The starting design is a 126-residue nanobody modelled against the acyl carrier protein AcpXL from Alphaproteobacteria, which it meets mainly through its CDR2 loop.

Target: MTNTFDKVADIIAETSEIERDTITPESHTIDDLGIDSLDFLDIVFAIDKEFGIKIPLEKWTQEVNDGKATTEEYFVMKNLCAKIDELVAAKAR

Starting binder: QVQLQESGGGLVQAGGSLRLSCAASGRGVRGMVLGWYRQAPGKEREFVATINYIGLINYADSVKGRFTISRDNAKNTVYLQMNSLKPEDTAVYYCAAFDSSRRGISPENVDGVDYWGQGTQVTVSS

Here is the predicted structure of the unmutated complex.
Amino acid sequence: MTNTFDKVADIIAETSEIERDTITPESHTIDDLGIDSLDFLDIVFAIDKEFGIKIPLEKWTQEVNDGKATTEEYFVMKNLCAKIDELVAAKAR
Amino acid sequence: QVQLQESGGGLVQAGGSLRLSCAASGRGVRGMVLGWYRQAPGKEREFVATINYIGLINYADSVKGRFTISRDNAKNTVYLQMNSLKPEDTAVYYCAAFDSSRRGISPENVDGVDYWGQGTQVTVSS
């Protein structure tokens, strides 16, 4: 669990021009880090592969667009990592 | 380098509907935020709606619930479905594109737009 952040941050730095040491648990991946949406899609695919999960990105974006969630709930690093951990736990059972 | 071509404008009675299309082309356009802005006579150009490649959407309060933005990534085309049109929706509607990596720039800030289309007139009669 404590290394989920490090793995995700490493993936972001490898896939984009974002320097690894600027990424914090409070960073908004889109609004703060400025990751364009094509790079973000590639990051999601790399996360899926690294963790053996399937991030339901279309569902998350629809919930945000419908006002049922905020962007922070899915796209701030600490919250993203918590969602990844939930998906990993669900797969393990 | 990015070119934007609007279509679908016209004259419609209040309560009616129109669908605008914008074909986008050029290097780097797939990663950009695409959107619609409008300018009524004698007024400043204002934000209407934006959508990025993964489908995150923003609407101006004045159009929320009446207008729907969508994006066909395979065709690099953005659409604006305008329902329940009012005379105050009369304006030239502009397709717009901007780089989402420009941190801290609100879609409401028209100075953040990198590329504009030529515009299409929408006229709503009472």

Numbering runs sequentially along each chain, following no antibody scheme. Binder Y53, I54 and L56 rest on a largely hydrophobic surface formed by target L38, F40, L41, L57, T61, V64 and F75, with binder N52 against target S37. Backbone hydrogen bonds link binder Y53 to target S37, and binder G55 and I57 to target N65. From CDR3, R103 hydrogen-bonds to the backbone of target D32 and L33. All structures and outcomes here come from computation, not experiment.

Each step mutates the parent, meaning the best design so far.

## Step 1: G31V

Is the binder predicted to bind better with G31V?

Result: No, far worse. This CDR1 glycine grazes target D36, S37 and L38, and with valine the binder cannot be placed reliably. There may be no room for a branched side chain.

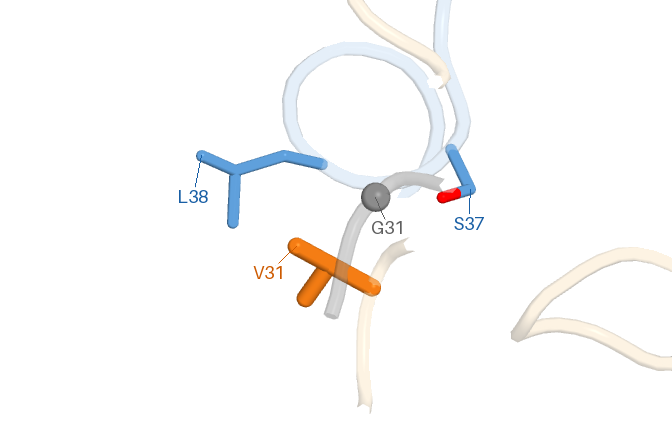
G31V beside target S37 and L38, with the old side chain gray, the new one orange and target residues blue. Dashes in these pictures mark polar contacts in a single prediction; only those that persist from model to model count as bonds in the text.

## Step 2: L56R, S100N, S101R

Do L56R, S100N and S101R leave predicted binding better or worse than the parent's?

Result: Far worse. Binder L56 lies against target T61, V64 and F75, while the CDR3 serines skim target G34 to S37. The variant has no dependable pose. Burying a charge at position 56 is a plausible cause, but the mutations are not separated.

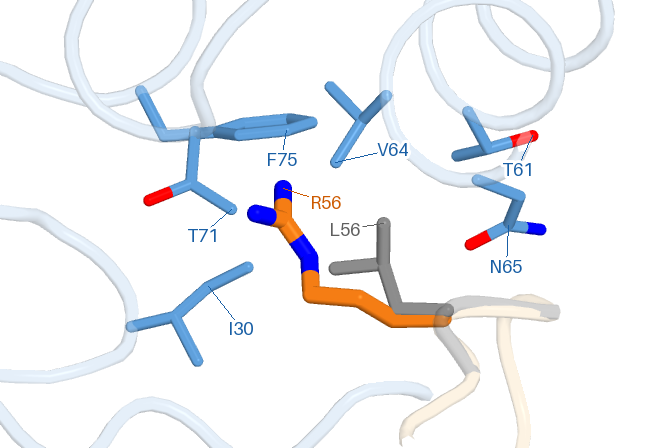
L56R, overlaid on the parent's pose, among target I30, T61, V64, N65, T71 and F75.

## Step 3: G55Q

Is the G55Q variant worth pursuing for binding?

Result: Yes, it is predicted to bind better and becomes the parent. Glutamine keeps glycine's backbone hydrogen bond to target N65 and adds no contact, so the contacts leave the gain unexplained.

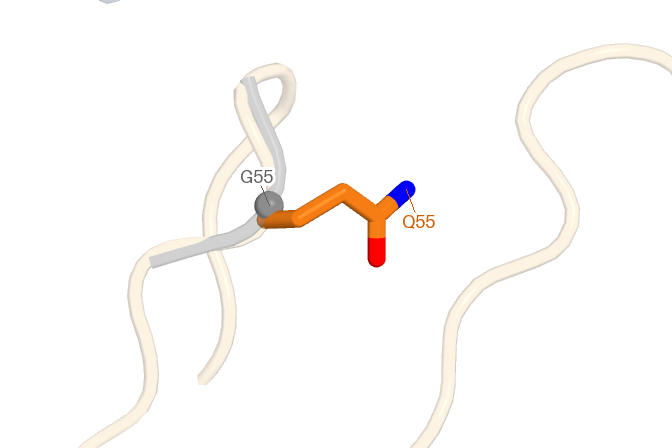
G55Q, with no target residue close enough to draw.

## Step 4: R30A, I57L, S100Q

Does modelled binding improve with R30A, I57L and S100Q?

Result: No, it is far worse. In the parent, R30 brushes target L38, S100 skims target G34 to S37, and I57 both touches and backbone-bonds to target N65. The variant cannot be positioned with confidence, and no single mutation can be blamed.

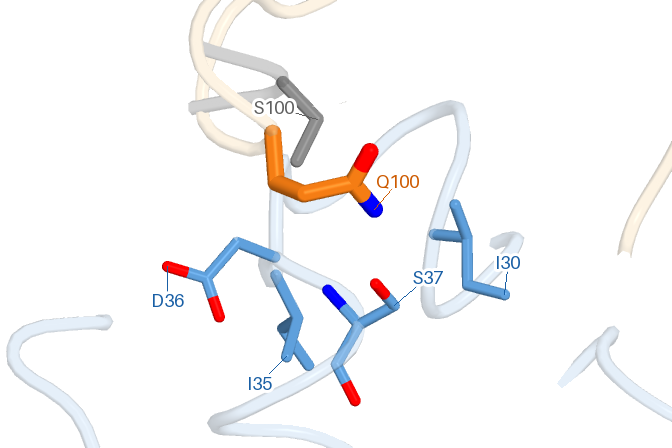
S100Q, overlaid on the parent's pose, near target I30, I35, D36 and S37.

## Step 5: R30Y

Should we expect better or worse binding from R30Y?

Result: Far worse, in the prediction. Tyrosine settles against target L38, which arginine only brushes, so closer contact is no guarantee of improvement. Arginine's positive charge may matter on this acidic target.

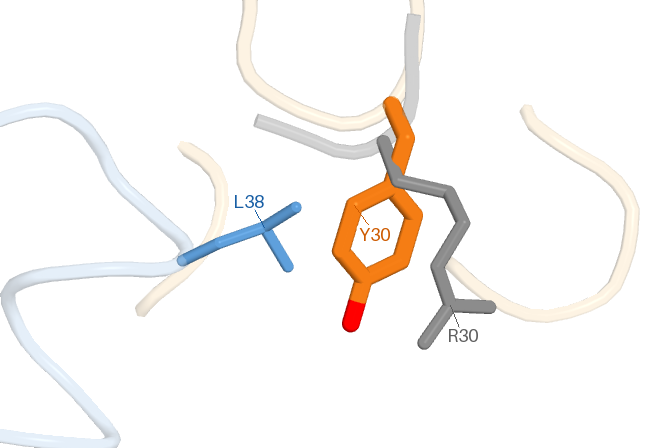
R30Y beside target L38.

## Step 6: R30G

Is R30G worth keeping?

Result: No, predicted binding is far worse. The side chain that brushes target L38 is gone, and no reliable pose emerges. Both a large and a tiny replacement fare badly, suggesting that charge matters more than size.

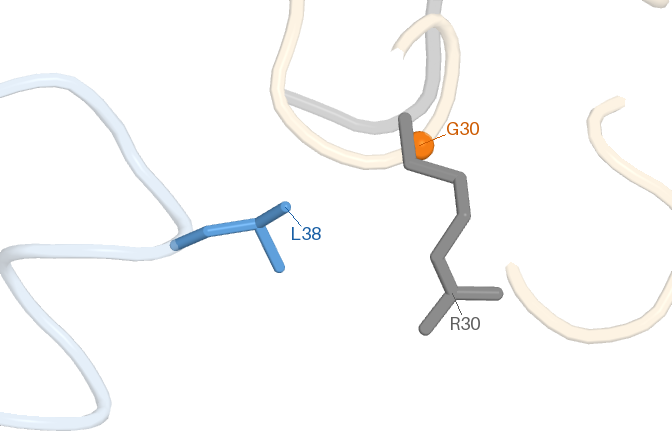
R30G beside target L38.

## Step 7: Q55N

Is the binder expected to bind better with Q55N?

Result: No, worse. Asparagine offers the same amide on a shorter arm and retains the backbone hydrogen bond to target N65. The contacts do not account for the loss.

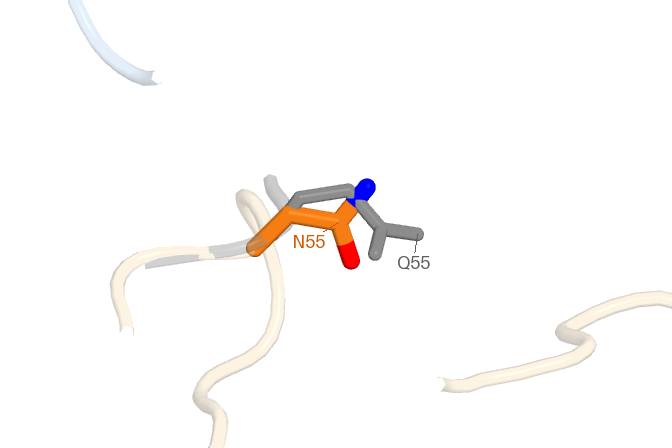
Q55N, with no target residue near enough to show.

## Step 8: I105Y

Does I105Y make computed binding better or worse?

Result: Better, and it joins G55Q in the parent. Neither isoleucine nor tyrosine makes steady contact with the target at this stage. An effect on the shape of CDR3 is possible, but that is conjecture.

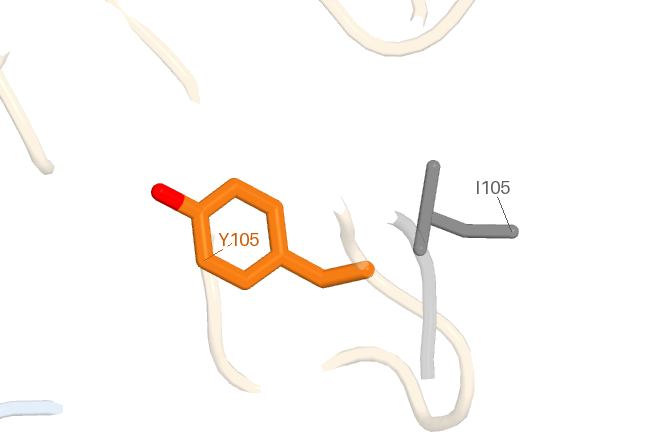
I105Y, with no target residue within drawing range.

## Step 9: R30I, I54S, S101H

Is a variant with R30I, I54S and S101H worth pursuing?

Result: No, it is predicted to bind far worse. In the parent, I54 nestles among target S37, F40, L57 and T61, R30 grazes target L38, and S101 meets target G34. The variant has no trustworthy pose. Losing either the hydrophobic contact or the positive charge could contribute.

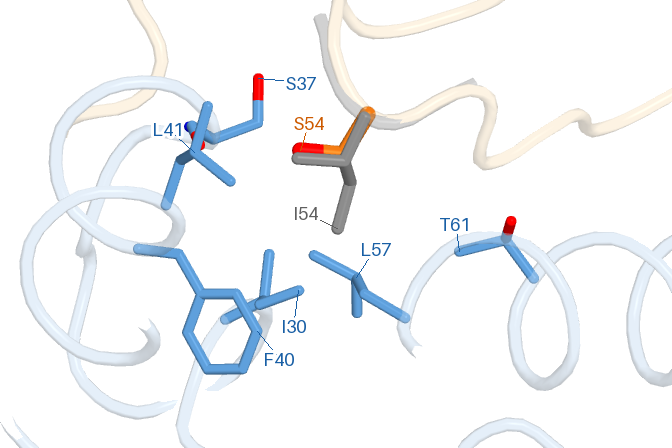
I54S, overlaid on the parent's pose, among target I30, S37, F40, L41, L57 and T61.

## Step 10: Q55E

Does predicted binding improve with Q55E?

Result: No, it is far worse. The backbone hydrogen bond to target N65 survives, but binder S101 loses contact with target G34. Glutamate is nearly glutamine's shape, so repulsion from the acidic target is a reasonable inference.

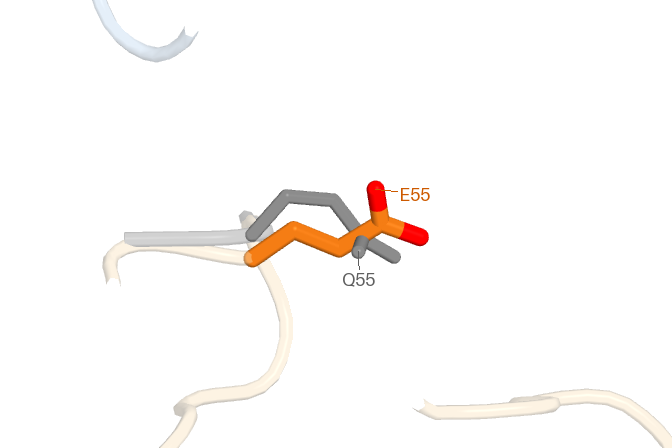
Q55E, with no target residue close enough to draw.

## Step 11: Y53R, I54T, S100D

Do Y53R, I54T and S100D leave modelled binding better or worse?

Result: Far worse. Binder Y53 and I54 cover target L38, F40, L41 and L57, while binder S100 just reaches target D36. No convincing pose remains. Polar groups on a greasy surface and an acid beside an acid are both suspects.

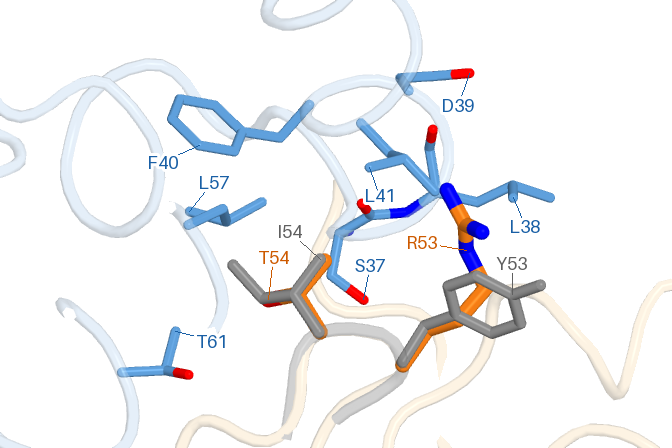
I54T and Y53R, overlaid on the parent's pose, near target S37 to L41, L57 and T61.

## Step 12: Q55H

Is Q55H worth carrying forward?

Result: No, computed binding is worse. Histidine keeps the backbone hydrogen bond to target N65, but neighbouring binder I54 loses target F40. The ring may nudge the loop.

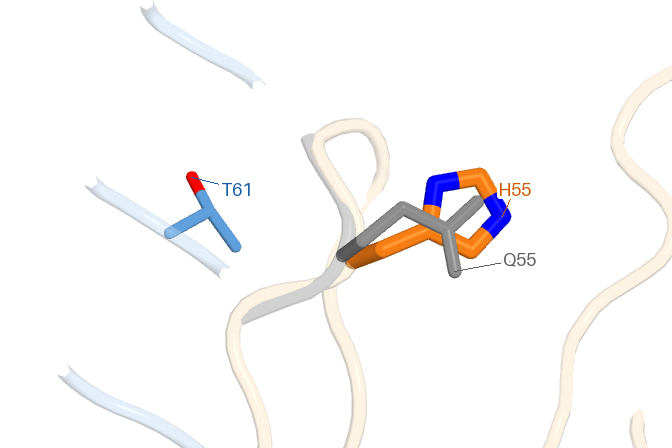
Q55H near target T61.

## Step 13: Y53F

Is the binder predicted to bind better with Y53F?

Result: No, worse. Phenylalanine preserves the backbone hydrogen bond to target S37 and the contacts with L38 and L41, but no longer packs against S37. Binder I54 gains target L41, while binder S101 loses target G34. The hydroxyl may help seat the ring.

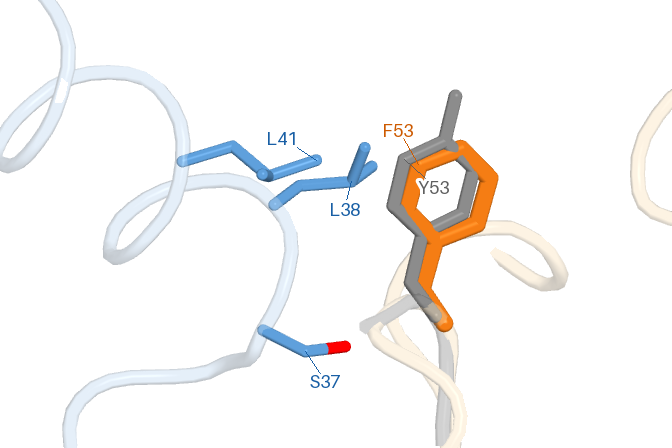
Y53F beside target S37, L38 and L41.

## Step 14: I54F

Does I54F leave binding better or worse than the parent's?

Result: Neither; predicted binding looks about equal, and the parent stays. Phenylalanine keeps target S37, F40 and L57 and trades T61 for L41. Binder Y105 gains target I30 and D31, but binder Y53 and S101 lose packing with target S37 and G34, respectively, and binder R103 loses its bond to target D32. Gains and losses may cancel.

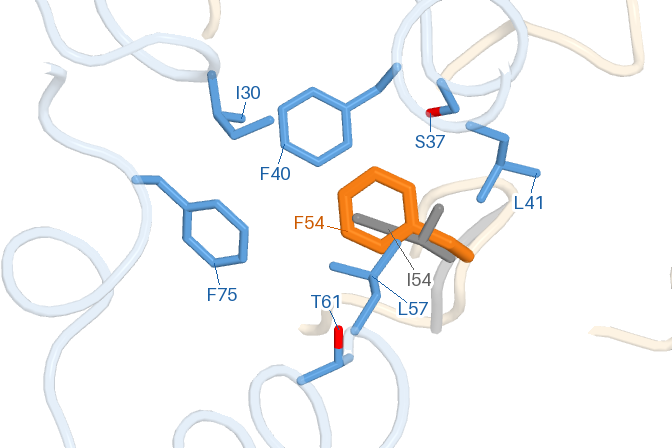
I54F among target I30, S37, F40, L41, L57, T61 and F75.

## Step 15: L56N

Is the L56N variant worth pursuing?

Result: No, it is expected to bind far worse. Leucine sits against target T61, V64 and F75, and with asparagine the binder finds no reliable placement. The two are similar in size, which points to a need for hydrophobicity.

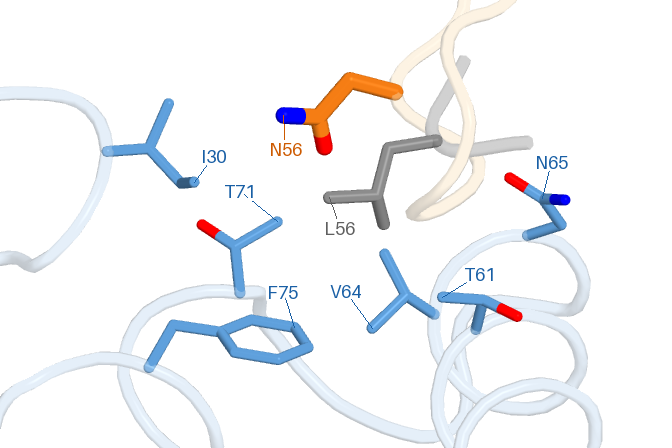
L56N among target I30, T61, V64, N65, T71 and F75.

## Step 16: L56M, I57Y, S101R

Does modelled binding improve with L56M, I57Y and S101R?

Result: Yes, it is better, and all three enter the parent. Binder M56 keeps target T61 and F75 and exchanges V64 for I30. Binder Y57 holds target N65 as isoleucine does. Where serine meets only target G34, R101 adds a backbone-to-backbone hydrogen bond with it, lies along target I35 and D36, and forms salt bridges with D36 and D39.

Elsewhere, binder N52 and S100 gain hydrogen bonds to target D31, binder I54 swaps target F40 for I30, and binder R103 loses its bond to target D32. The salt bridges are an attractive explanation, but no mutation is tested alone. S101R also appears in step 2, so its companions evidently matter.

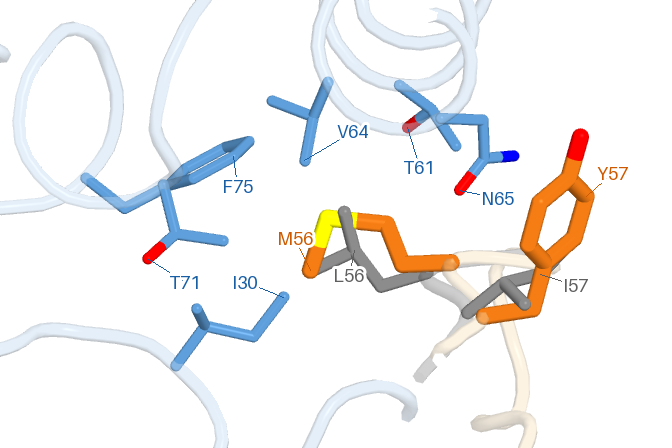
L56M and I57Y near target I30, T61, V64, N65, T71 and F75.

## Step 17: R103N

Is predicted binding better or worse with R103N?

Result: Far worse. Arginine now only grazes target D32, and asparagine makes no steady contact. Yet binder N52 and S100 lose their hydrogen bonds to target D31, and binder R101 loses its backbone bond to target G34. R103 may support this network through its charge or by shaping the loop.

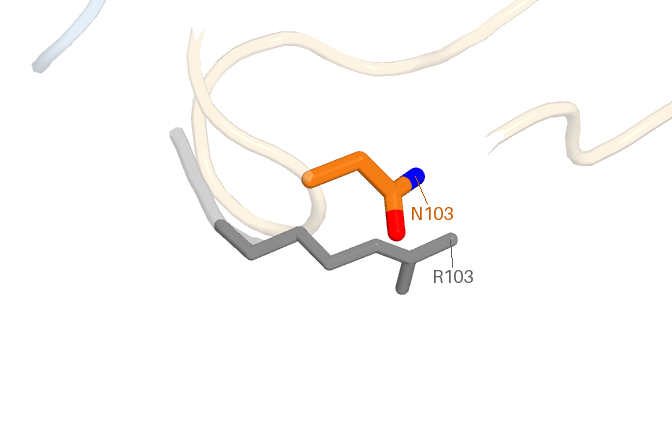
R103N, with the parent overlaid on the new pose and no target residue close enough to draw.

## Step 18: G31P, R101L, G104A

Is a variant with G31P, R101L and G104A worth keeping?

Result: No, computed binding is far worse. In the parent, G31 skims target D36 to L38, G104 brushes target D32, and R101 pairs with target D36 and D39. The variant's placement is uncertain. Leucine cannot form those salt bridges, and replacing the glycines may strain the loops, but these effects cannot be separated.

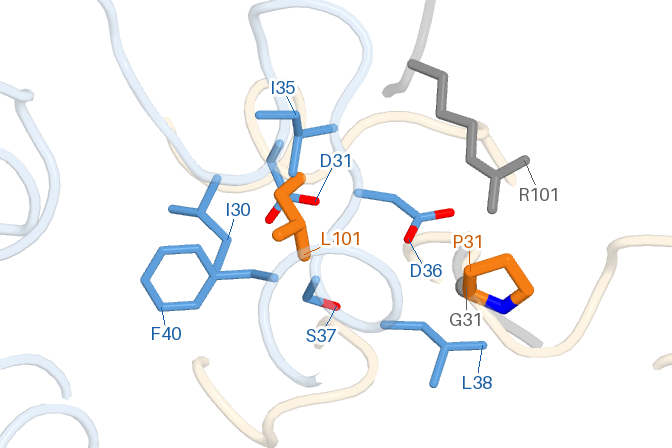
R101L and G31P, overlaid on the parent's pose, near target I30, D31, I35 to L38 and F40.

## The resulting design

The best design comes from step 16 and carries G55Q, L56M, I57Y, S101R and I105Y. It is predicted to bind far better than the start, with a confidently modelled interface.

Final binder: QVQLQESGGGLVQAGGSLRLSCAASGRGVRGMVLGWYRQAPGKEREFVATINYIQMYNYADSVKGRFTISRDNAKNTVYLQMNSLKPEDTAVYYCAAFDSRRRGYSPENVDGVDYWGQGTQVTVSS

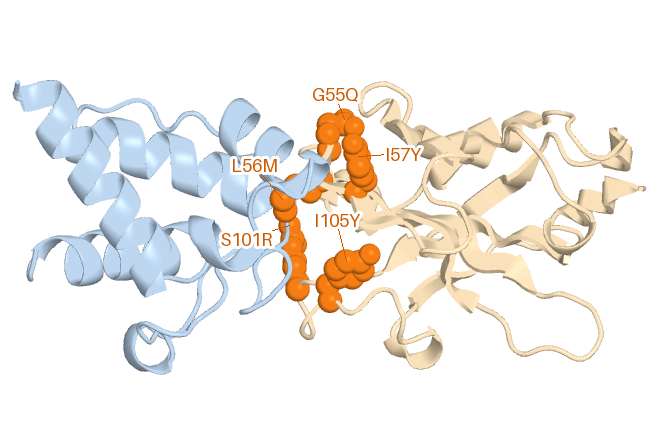
The whole final complex, with the target pale blue, the binder pale orange and side chains that differ from the start as orange spheres.

## What AcpXL wants from a binder

The predictions favor a hydrophobic CDR2. That means tyrosine at binder position 53 against target S37, L38 and L41, isoleucine or phenylalanine at 54 against target L57, and leucine or methionine at 56 against target T61 and F75. Binder positions 55 and 57 hold target N65 through backbone hydrogen bonds. Glutamine is the best residue tried at 55, and both isoleucine and tyrosine fit at 57.

Around this core, they favor positive charge facing an acidic target: arginine at binder position 101 to reach target D36 and D39, and arginines at 30 and 103 despite their modest direct contacts. Binder N52 and S100 supply polar partners for target D31, and the favored tyrosine at 105 rests against it in the final model.

They disfavor a polar residue at binder position 56, an acid at 55, valine in place of G31, and the loss of Y53's hydroxyl. Polar replacements at 54 also look risky, although they appear only alongside other mutations.